Client: Which surface of the target does this binder cover?

Consultant: A patch made mostly of loops, with a short piece of strand, on a glycosyltransferase from Hyphomicrobiales. The binder is a helical miniprotein of 89 residues. All the structures and outcomes here come from computation, and none from measurement.

Client: Here is the target sequence: MATLITVLKGGGRYDATWVARLADGVRRHAPTFERILCLTDLPLAVDGVERVPLRHDWPAWWAKMEAFRPGLVDGTALLCDLDTVLTGPADALAEPGLAAMEDYFHRGRVSSALLRWHGDELSPLYAAFAAEPERWMRPGSCGPVPNAVHGDQVVIDHLLGRRDRRPLFLQHRYPALLDFYDPRRDAHGPVVIFIGDAKPDTAQGSVHAAWLGSRGKGNPDSPRPPSALER

And here is the starting binder: PTEAERAEIAELNKQMDDLAKRLKALREEAKNLPPEQEKKVLEGIDELESFNAYAQADVAAGEMSVRHYDLAVVVIRQLLERLEREAAQ

Co-folded model of the target and the binder:
Amino acid sequence: MATLITVLKGGGRYDATWVARLADGVRRHAPTFERILCLTDLPLAVDGVERVPLRHDWPAWWAKMEAFRPGLVDGTALLCDLDTVLTGPADALAEPGLAAMEDYFHRGRVSSALLRWHGDELSPLYAAFAAEPERWMRPGSCGPVPNAVHGDQVVIDHLLGRRDRRPLFLQHRYPALLDFYDPRRDAHGPVVIFIGDAKPDTAQGSVHAAWLGSRGKGNPDSPRPPSALER
Amino acid sequence: PTEAERAEIAELNKQMDDLAKRLKALREEAKNLPPEQEKKVLEGIDELESFNAYAQADVAAGEMSVRHYDLAVVVIRQLLERLEREAAQ
């Protein structure tokens, strides 16, 4: 059993449409993921996605720490950011073993954009964070991490290191799997990662089309009004 | 690296050096911001300066591909322009 986990925290730029688009991409390109969970504090009714209520009021990206709660998954788990776009075969993400995306900005460090584990293996990360969330959210809590903006991935990387649990990096294990979005190119994938200023909804060409899905292309009745307020 | 790649790296290095100058200028401008805004801008500047230096070192050492380095220049420019807009409000 492979389960994809995504987190939708209210008050940000993402909503249920983002969950639906990610789920559609997973069904098309990574069907080995038999379950898709969305941890959220918002109401959610998306076909093929199980809603799991957030238990804490941790702000913004810190809500992703709830993905490590014990009892969520029995097998392979993949934490996947909502702005990930699948454009081609991506079932390699569902293979067993502790793995993560290597951070684009810092070689050798974990990014929380894609993190794979088994069962409750990472529940100690949840336990550590839940015991002292204000401590861990404080910049500098993981010691001097020069030139890294403090966030969930800094804490995740730190806690994995304390437990001597270093993931394989997806870019190293699967050299052709992840592709960082480059606005000067059309073709990307099979797993497109956004960095910098670009996002799937402002992307161009085939990546934007893949995010919309086949039904989104030429489907004028889709209830997806553009947000006039990108706040 | 091939002769074409060395020429491409040399051009990208000029762009990275220009971005480093712009980051330094933004750091001076940030001193005039309210403290909370200054802190956010400075954190962004610190990250981009570190990535700029790391990318230049890695491409010179052959540890970063020219394609990756080229994208790094694009990314740093985009994020710097966002910080500049935020600091100008």
């Amino acid at each position: 059993m492979a389960t994809l986990i995504t987190v939708l925290k209210g008050g940000g730029r993402y909503d249920a449409t983002w969950v639906a688009r990610l789920a559609d991409g997973v069904r098309r390109h990574a069907p080995t993921f038999e379950r898709i969970l969305c941890l959220t504090d918002l109401p959610l009714a998306v076909d093929g996605v199980e809603r799991v209520p957030l238990r804490h009021d941790w702000p913004a990206w810190w809500a992703k720490m709830e993905a490590f709660r014990p009892g969520l998954v029995d097998g392979t788990a993949l934490l996947c950011d909502l702005d990930t776009v699948l454009t081609g075969p991506a079932d390699a993400l569902a293979e067993p073993g502790l793995a993560a995306m290597e951070d684009y900005f810092h070689r050798g460090r974990v990014s929380s954009a894609l993190l794979r584990w088994h069962g409750d293996e990472l529940s100690p990360l949840y336990a550590a964070f839940a015991a002292e969330p204000e401590r861990w959210m404080r910049p500098g809590s993981c010691g001097p991490v020069p030139n890294a903006v403090h966030g969930d991935q800094v804490v995740i990387d730190h806690l994995l290191g304390r437990r001597d649990r270093r993931p394989l990096f997806l870019q190293h294990r699967y050299p052709a799997l992840l592709d960082f979005y480059d606005p000067r190119r059309d073709a990307h994938g099979p797993v497109v990662i956004f960095i910098g200023d670009a996002k799937p909804d402002t992307a161009q060409g085939s990546v934007h089309a893949a995010w919309l899905g086949s039904r989104g292309k030429g489907n004028p009745d889709s209830p997806r009004p553009p947000s006039a307020l990108e706040r | 690296p091939t002769e074409a790649e060395r020429a491409e790296i040399a051009e990208l290095n000029k762009q990275m050096d220009d971005l480093a100058k712009r980051l330094k200028a933004l750091r001076e401008e940030a001193k005039n911001l309210p403290p909370e805004q200054e802190k956010k801008v400075l954190e962004g500047i610190d990250e981009l300066e570190s990535f700029n230096a790391y990318a230049q070192a890695d491409v010179a050492a052959g540890e970063m591909s020219v394609r990756h380095y080229d994208l790094a220049v694009v990314v740093i420019r985009q994020l710097l322009e966002r910080l500049e807009r935020e600091a100008a409000q």

How do they meet?

Consultant: The binder's second helix lies against the target loops bearing Tyr104 to Arg107 and Asn147 to Val149. Its third helix also touches target Tyr104 and Phe105, along with the stretches from Asp179 to Arg185 and Ile195 to Asp197. Each variant is compared with the template, meaning the best design so far, beginning with this one.

Client: Would you classify the R85L variant as affinity-enhancing, affinity-reducing or neutral?

Consultant: Neutral, by prediction. Binder Arg85, on the third helix, forms a salt bridge with target Asp197, whereas leucine has no lasting contact. The bridge may be dispensable because binder Arg82 also pairs with that aspartate. The template is unchanged.

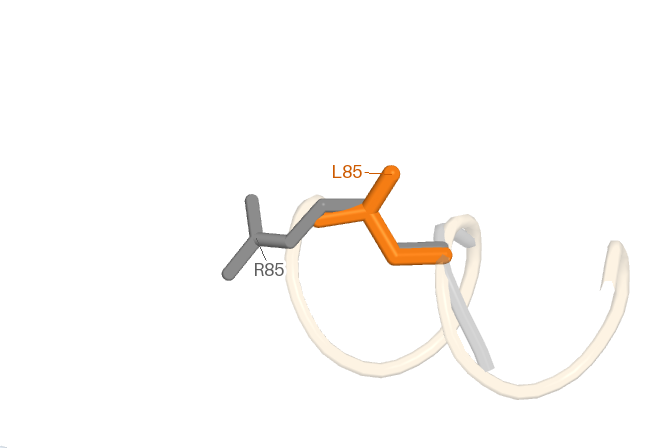
R85L with the old binder laid onto the new pose, the old side chain gray and the new orange; target residues, blue in other close-ups, are too distant to be drawn. Dashes in these pictures mark polar contacts in a single prediction; the description keeps to bonds found in a majority of the models.

Client: What would you expect from R67L?

Consultant: Expect roughly unchanged binding. Binder Arg67, on the third helix, pairs with target Asp179 but also lies near the positive charge of target Arg185. Leucine engages neither, so an attraction and a repulsion disappear together and may cancel. Binder Glu47 gains packing against target Phe105 and a hydrogen bond to the backbone of Val149, with no net benefit. The template keeps arginine.

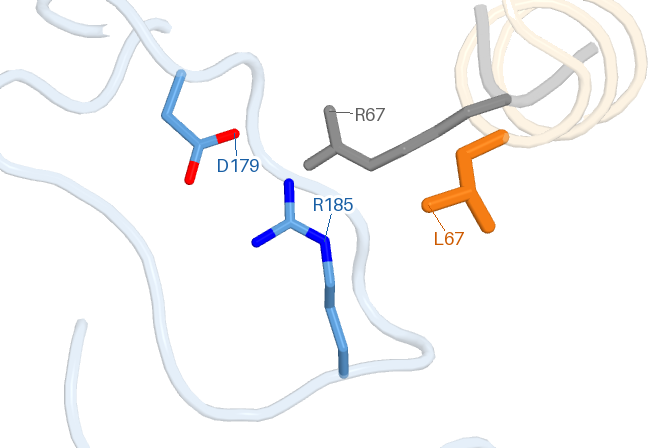
R67L, shown with target Asp179 and Arg185.

Client: How would you describe the impact of R67W on binding?

Consultant: Negligible, according to the prediction. Tryptophan gives up the salt bridge to target Asp179, and its large ring finds no stable partner. Binder Val74 picks up contact with target Pro183, while binder Glu47 stops packing against target His106. Extra bulk seems to offer nothing here, and the substitution is left behind.

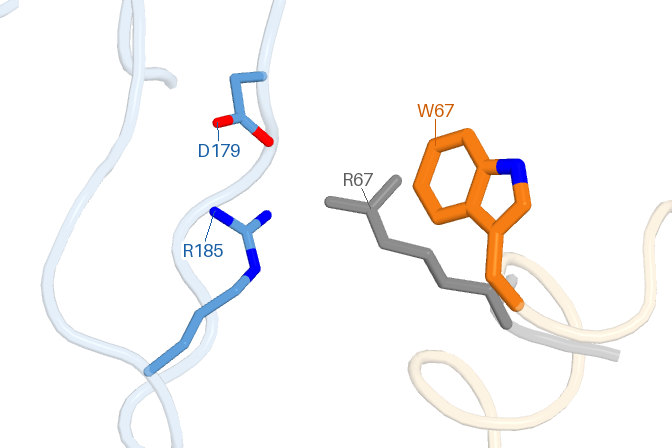
R67W beside target Asp179 and Arg185.

Client: How would you classify D70K?

Consultant: As affinity-reducing in the model. Binder Asp70, on the third helix, forms a salt bridge with target Arg184. Lysine still rests against that arginine, but now sets positive charge beside positive charge, and binder Val75 loses contact with target Tyr104. Turning attraction into repulsion is the likely cost, so Asp70 stays.

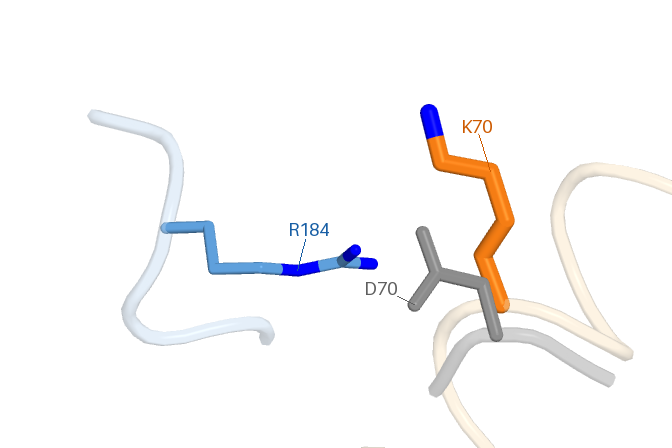
D70K next to target Arg184.

Client: What should I expect if R85K is applied?

Consultant: Expect binding to stay about the same. Lysine keeps the positive charge, but it is shorter than arginine and does not maintain the bridge to target Asp197. Once more, that bridge appears to matter little, and the template stands.

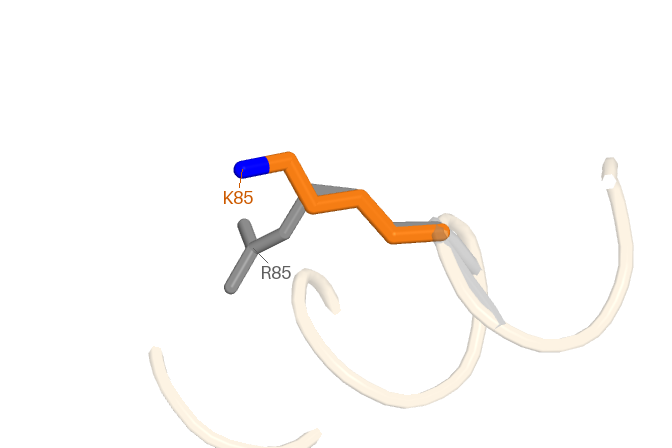
R85K with the old binder laid onto the new pose and no target residue near enough to draw.

Client: What impact does R67H have?

Consultant: Most likely a negligible one on modelled binding. The salt bridge to target Asp179 goes, and histidine only grazes target Asp182 and Arg185. With leucine and tryptophan also neutral, this binder position looks tolerant. The template keeps Arg67.

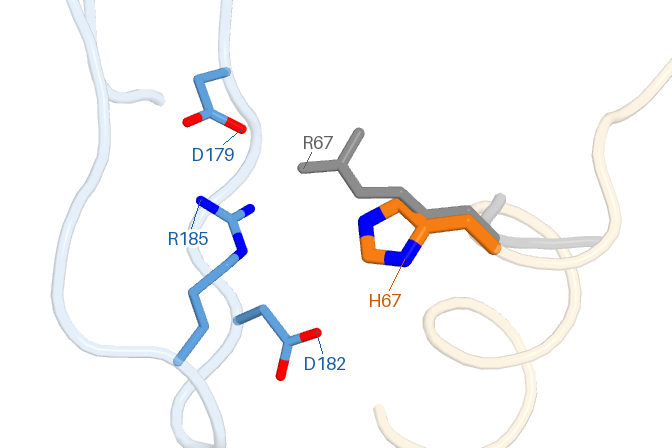
R67H with target Asp179, Asp182 and Arg185.

Client: Is R85W enhancing, reducing or neutral?

Consultant: Neutral for predicted affinity. Tryptophan gives up the charge pair with target Asp197 and forms nothing persistent in its place. Aliphatic, basic and aromatic replacements all fare like arginine, suggesting that binder position 85 contributes little. This variant is not carried forward either.

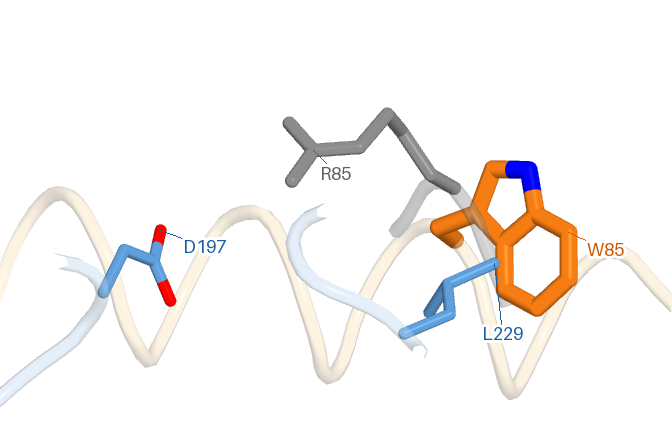
R85W with target Asp197 and Leu229.

Client: What would you expect with V75L?

Consultant: Expect stronger binding, probably. Binder Val75, on the third helix, sits against target Tyr104, Phe105 and Ile195. Leucine keeps those partners and reaches further, so it may fill this hydrophobic patch better.

Other contacts change too. Binder His68 gains hydrogen bonds from its side chain to target Asp179 and the backbone of Phe180, and from its own backbone to target Tyr104. Meanwhile, packing is lost between binder Glu47 and target His106, and between binder Leu79 and target Phe105. The benefit may therefore be partly indirect. V75L becomes the template.

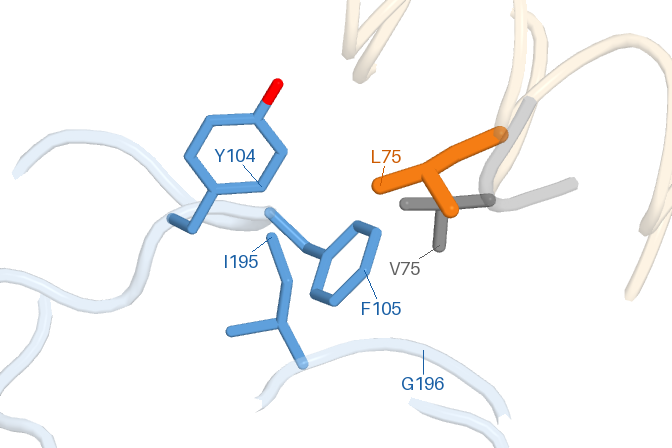
V75L among target Tyr104, Phe105, Ile195 and Gly196.

Client: How would you describe the effect of A72M?

Consultant: Negative for predicted binding. Binder Ala72, on the third helix, lies close enough for its backbone to hydrogen-bond with target Tyr104. Methionine trades that bond for packing against target Tyr104 and Phe105, and the binder shifts. Its Phe51 moves from target Tyr104 to His106, and its His68 gains contacts with Tyr104, but its Glu47 loses a hydrogen bond to His106 and its Tyr54 leaves target Arg107. The longer side chain probably cannot fit without disturbing its neighbours. Alanine stays.

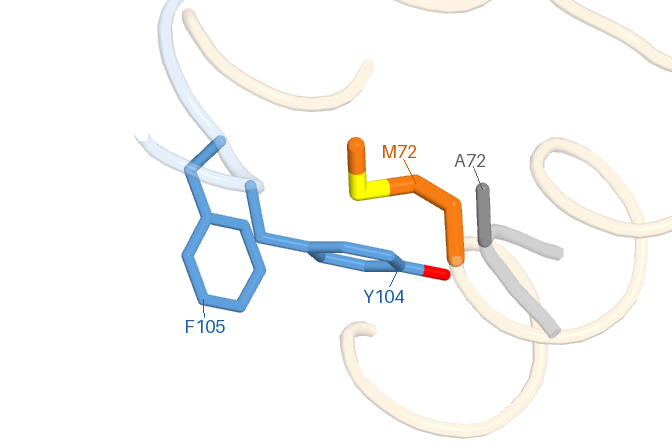
A72M against target Tyr104 and Phe105.

Client: Which class does H68F fall into?

Consultant: Affinity-reducing, as computed. Phenylalanine at this third-helix position packs against target Tyr104 and Phe180, but it lacks the ring nitrogens that let histidine bond to target Asp179 and the Phe180 backbone. The backbone bond from binder Ala72 to target Tyr104 also goes. Some packing is lost and some gained, including binder Leu48 on target Phe105, but it apparently cannot replace the polar contacts. The template keeps His68.

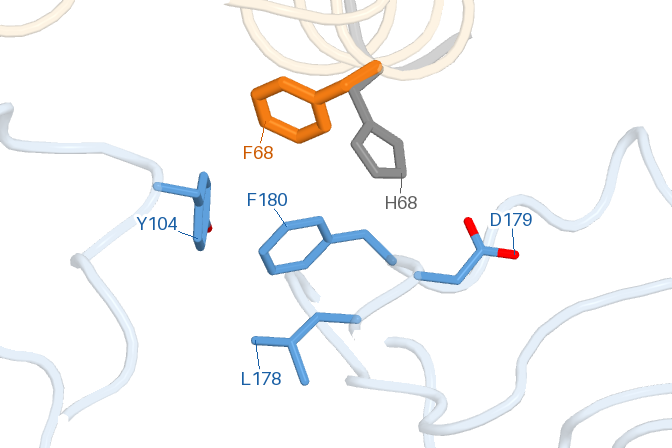
H68F with target Tyr104, Leu178, Asp179 and Phe180.

Client: What would you expect if D58Q were applied?

Consultant: Expect much weaker binding. Binder Asp58, on the second helix, forms a salt bridge with target Arg107. Glutamine is longer and uncharged, and the variant cannot be placed reliably on the target, so there are no new contacts to interpret. The inference is that this charge pair anchors the binder. Asp58 is retained.

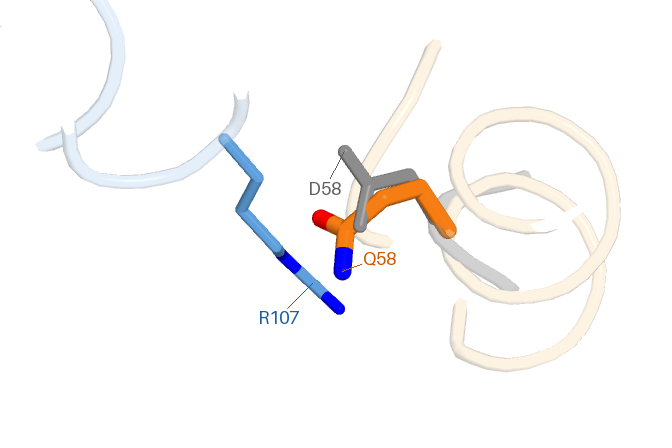
D58Q laid onto the template's pose, with target Arg107.

Client: And the impact of K21R?

Consultant: Negligible, the prediction says. Binder position 21 is on the first helix, where neither lysine nor arginine keeps any contact with the target. A substitution that preserves charge outside the interface has little obvious means of affecting it. The template remains the V75L variant.

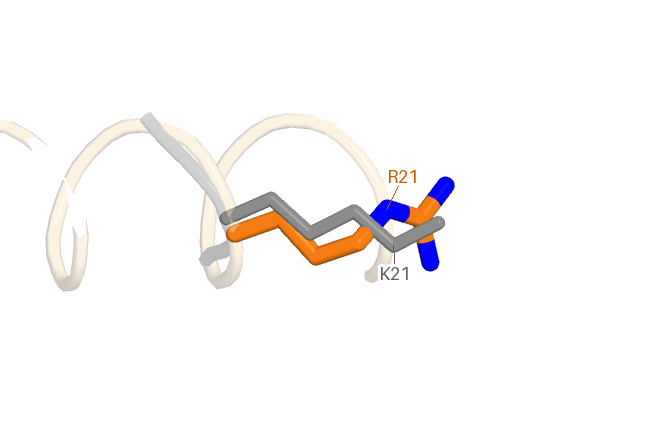
K21R, with no target residue close enough to be shown.

Client: How do you classify E63H?

Consultant: Predicted to be affinity-reducing. Binder Glu63, in the loop between the second and third helices, joins binder Asp58 in pairing with target Arg107. Histidine carries no negative charge and holds no regular contact with the target. This suggests that the arginine is best met by acidic side chains at both positions, and Glu63 stays.

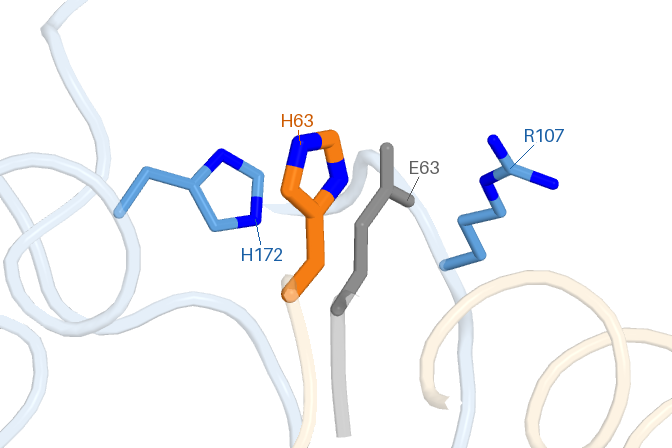
E63H with target Arg107 and His172.

Client: What do you expect from E47Q?

Consultant: Expect weaker binding, most likely. Binder Glu47, on the second helix, hydrogen-bonds to target His106 in this template. Glutamine is similar in size but neutral, and merely brushes target His106, Asn147 and Val149. Although binder Leu79 regains target Phe105, binder His68 loses its bonds to target Asp179 and Phe180, and binder Arg67 its bond to the backbone of target Ala187. The carboxylate may help seat the binder as a whole, and it is kept.

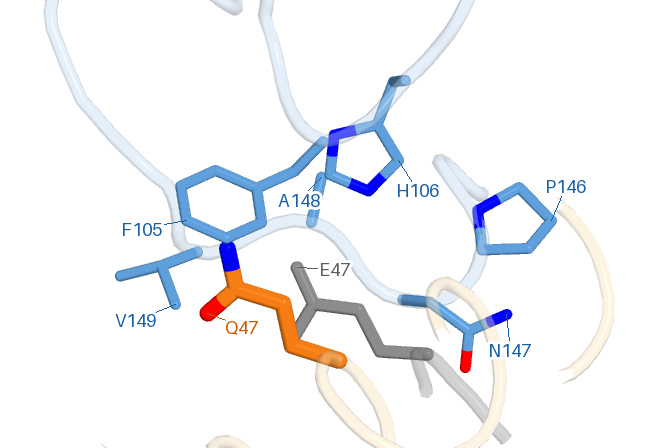
E47Q with target Phe105, His106 and Pro146 through Val149.

Client: How would you describe what L71E does to binding?

Consultant: The predicted impact is strongly negative. Binder Leu71, on the third helix, nestles against target Tyr104, Phe180 and Asp182. With glutamate, no trustworthy arrangement of the complex emerges. Burying a negative charge between aromatic rings and beside an aspartate would plausibly cost both hydrophobic packing and favourable hydration, while adding repulsion. Leu71 stays.

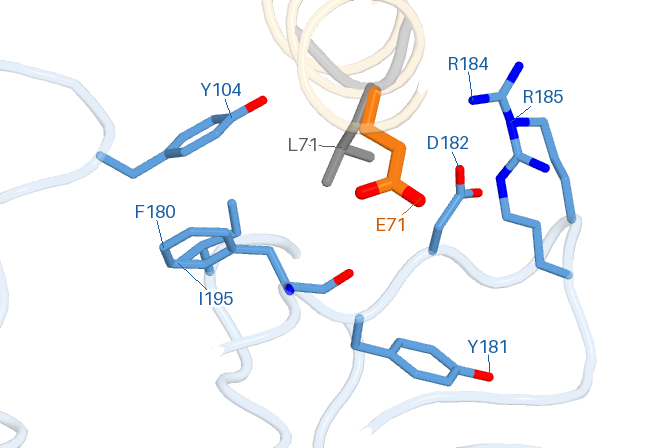
L71E laid onto the template's pose, with target residues including Tyr104, Phe180, Asp182 and Ile195.

Client: Is F51N enhancing, reducing or neutral?

Consultant: Affinity-enhancing in the prediction, and by a large margin. Binder Phe51, on the second helix, lies against target Tyr104 and Phe105. The smaller, polar asparagine touches only Phe105, and the binder settles into a different position. Binder Glu47 now packs against target Val149, binder Glu63 packs against target Arg107, and binder His68 bonds to the backbone of target Tyr104. In exchange, Glu47 loses its bond to target His106, and binder Tyr54 and Arg67 stop packing against target Arg107 and Arg185, respectively.

The asparagine's own contact does not explain the gain. Perhaps removing the bulky ring lets the rest of the interface fit better. F51N joins V75L in the template.

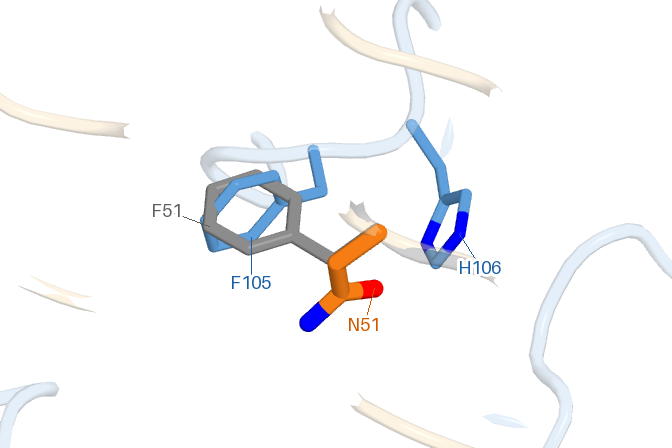
F51N with the old binder laid onto the new pose, beside target Phe105 and His106.

Client: What would you expect from H68F on this template?

Consultant: Expect much weaker binding. Phenylalanine preserves the packing against target Tyr104 and the bond made through the binder's backbone, but it cannot reproduce histidine's side-chain bond to the backbone of that tyrosine. Further along the helix, binder Val74 leaves target Pro183, and target Asp197 loses its packing with binder Arg82 and its bridge to binder Arg85. Histidine has different partners in the two templates yet is preferred in both, which points to its ability to hydrogen-bond. It stays.

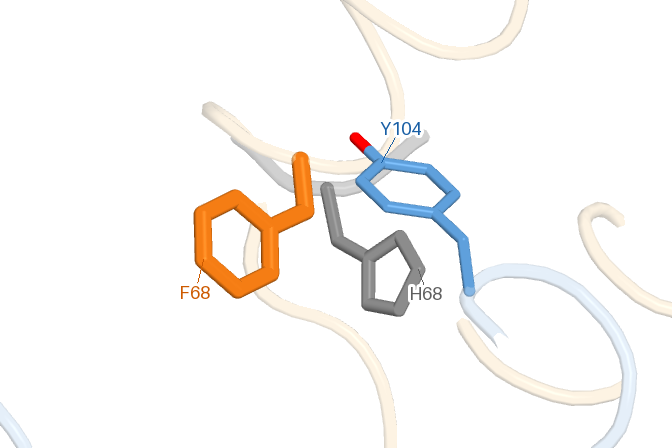
H68F beside target Tyr104.

Client: Which design comes out best overall?

Consultant: The one carrying V75L and F51N, which is predicted to bind far better than the start and has a confidently modelled interface. Its sequence is: PTEAERAEIAELNKQMDDLAKRLKALREEAKNLPPEQEKKVLEGIDELESNNAYAQADVAAGEMSVRHYDLAVVLIRQLLERLEREAAQ

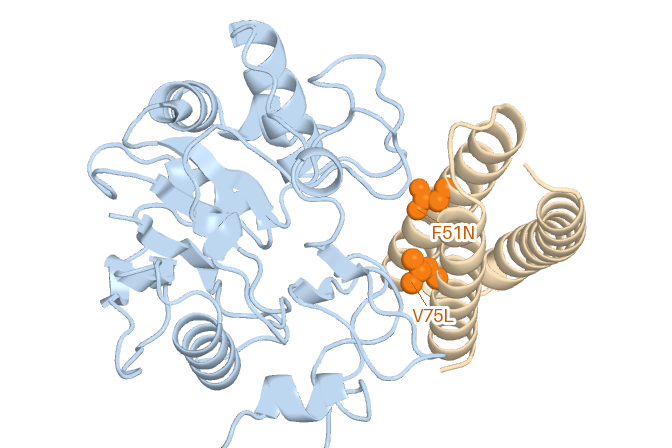
The whole final complex, with the target pale blue, the binder pale orange and the side chains changed by F51N and V75L as orange spheres.

Client: So what does this target want from a binder?

Consultant: The predictions favor a hydrophobic centre, with leucines at binder positions 71 and 75 covering target Tyr104, Phe180 and Ile195. Close by on the binder, they prefer a small alanine at 72, a hydrogen-bonding histidine at 68, and asparagine over phenylalanine at 51. Around that centre they favor acidic binder residues: Asp58 above all, joined by Glu63 at target Arg107, then Asp70 facing target Arg184, and Glu47, which pairs with target Arg231 in the final complex. Binder positions 21, 67 and 85 tolerate the substitutions tried.

They argue against neutralizing or reversing those acidic side chains, putting a negative charge at 71, adding bulk at 72, or trading the polar ring at 68 for a purely hydrophobic one.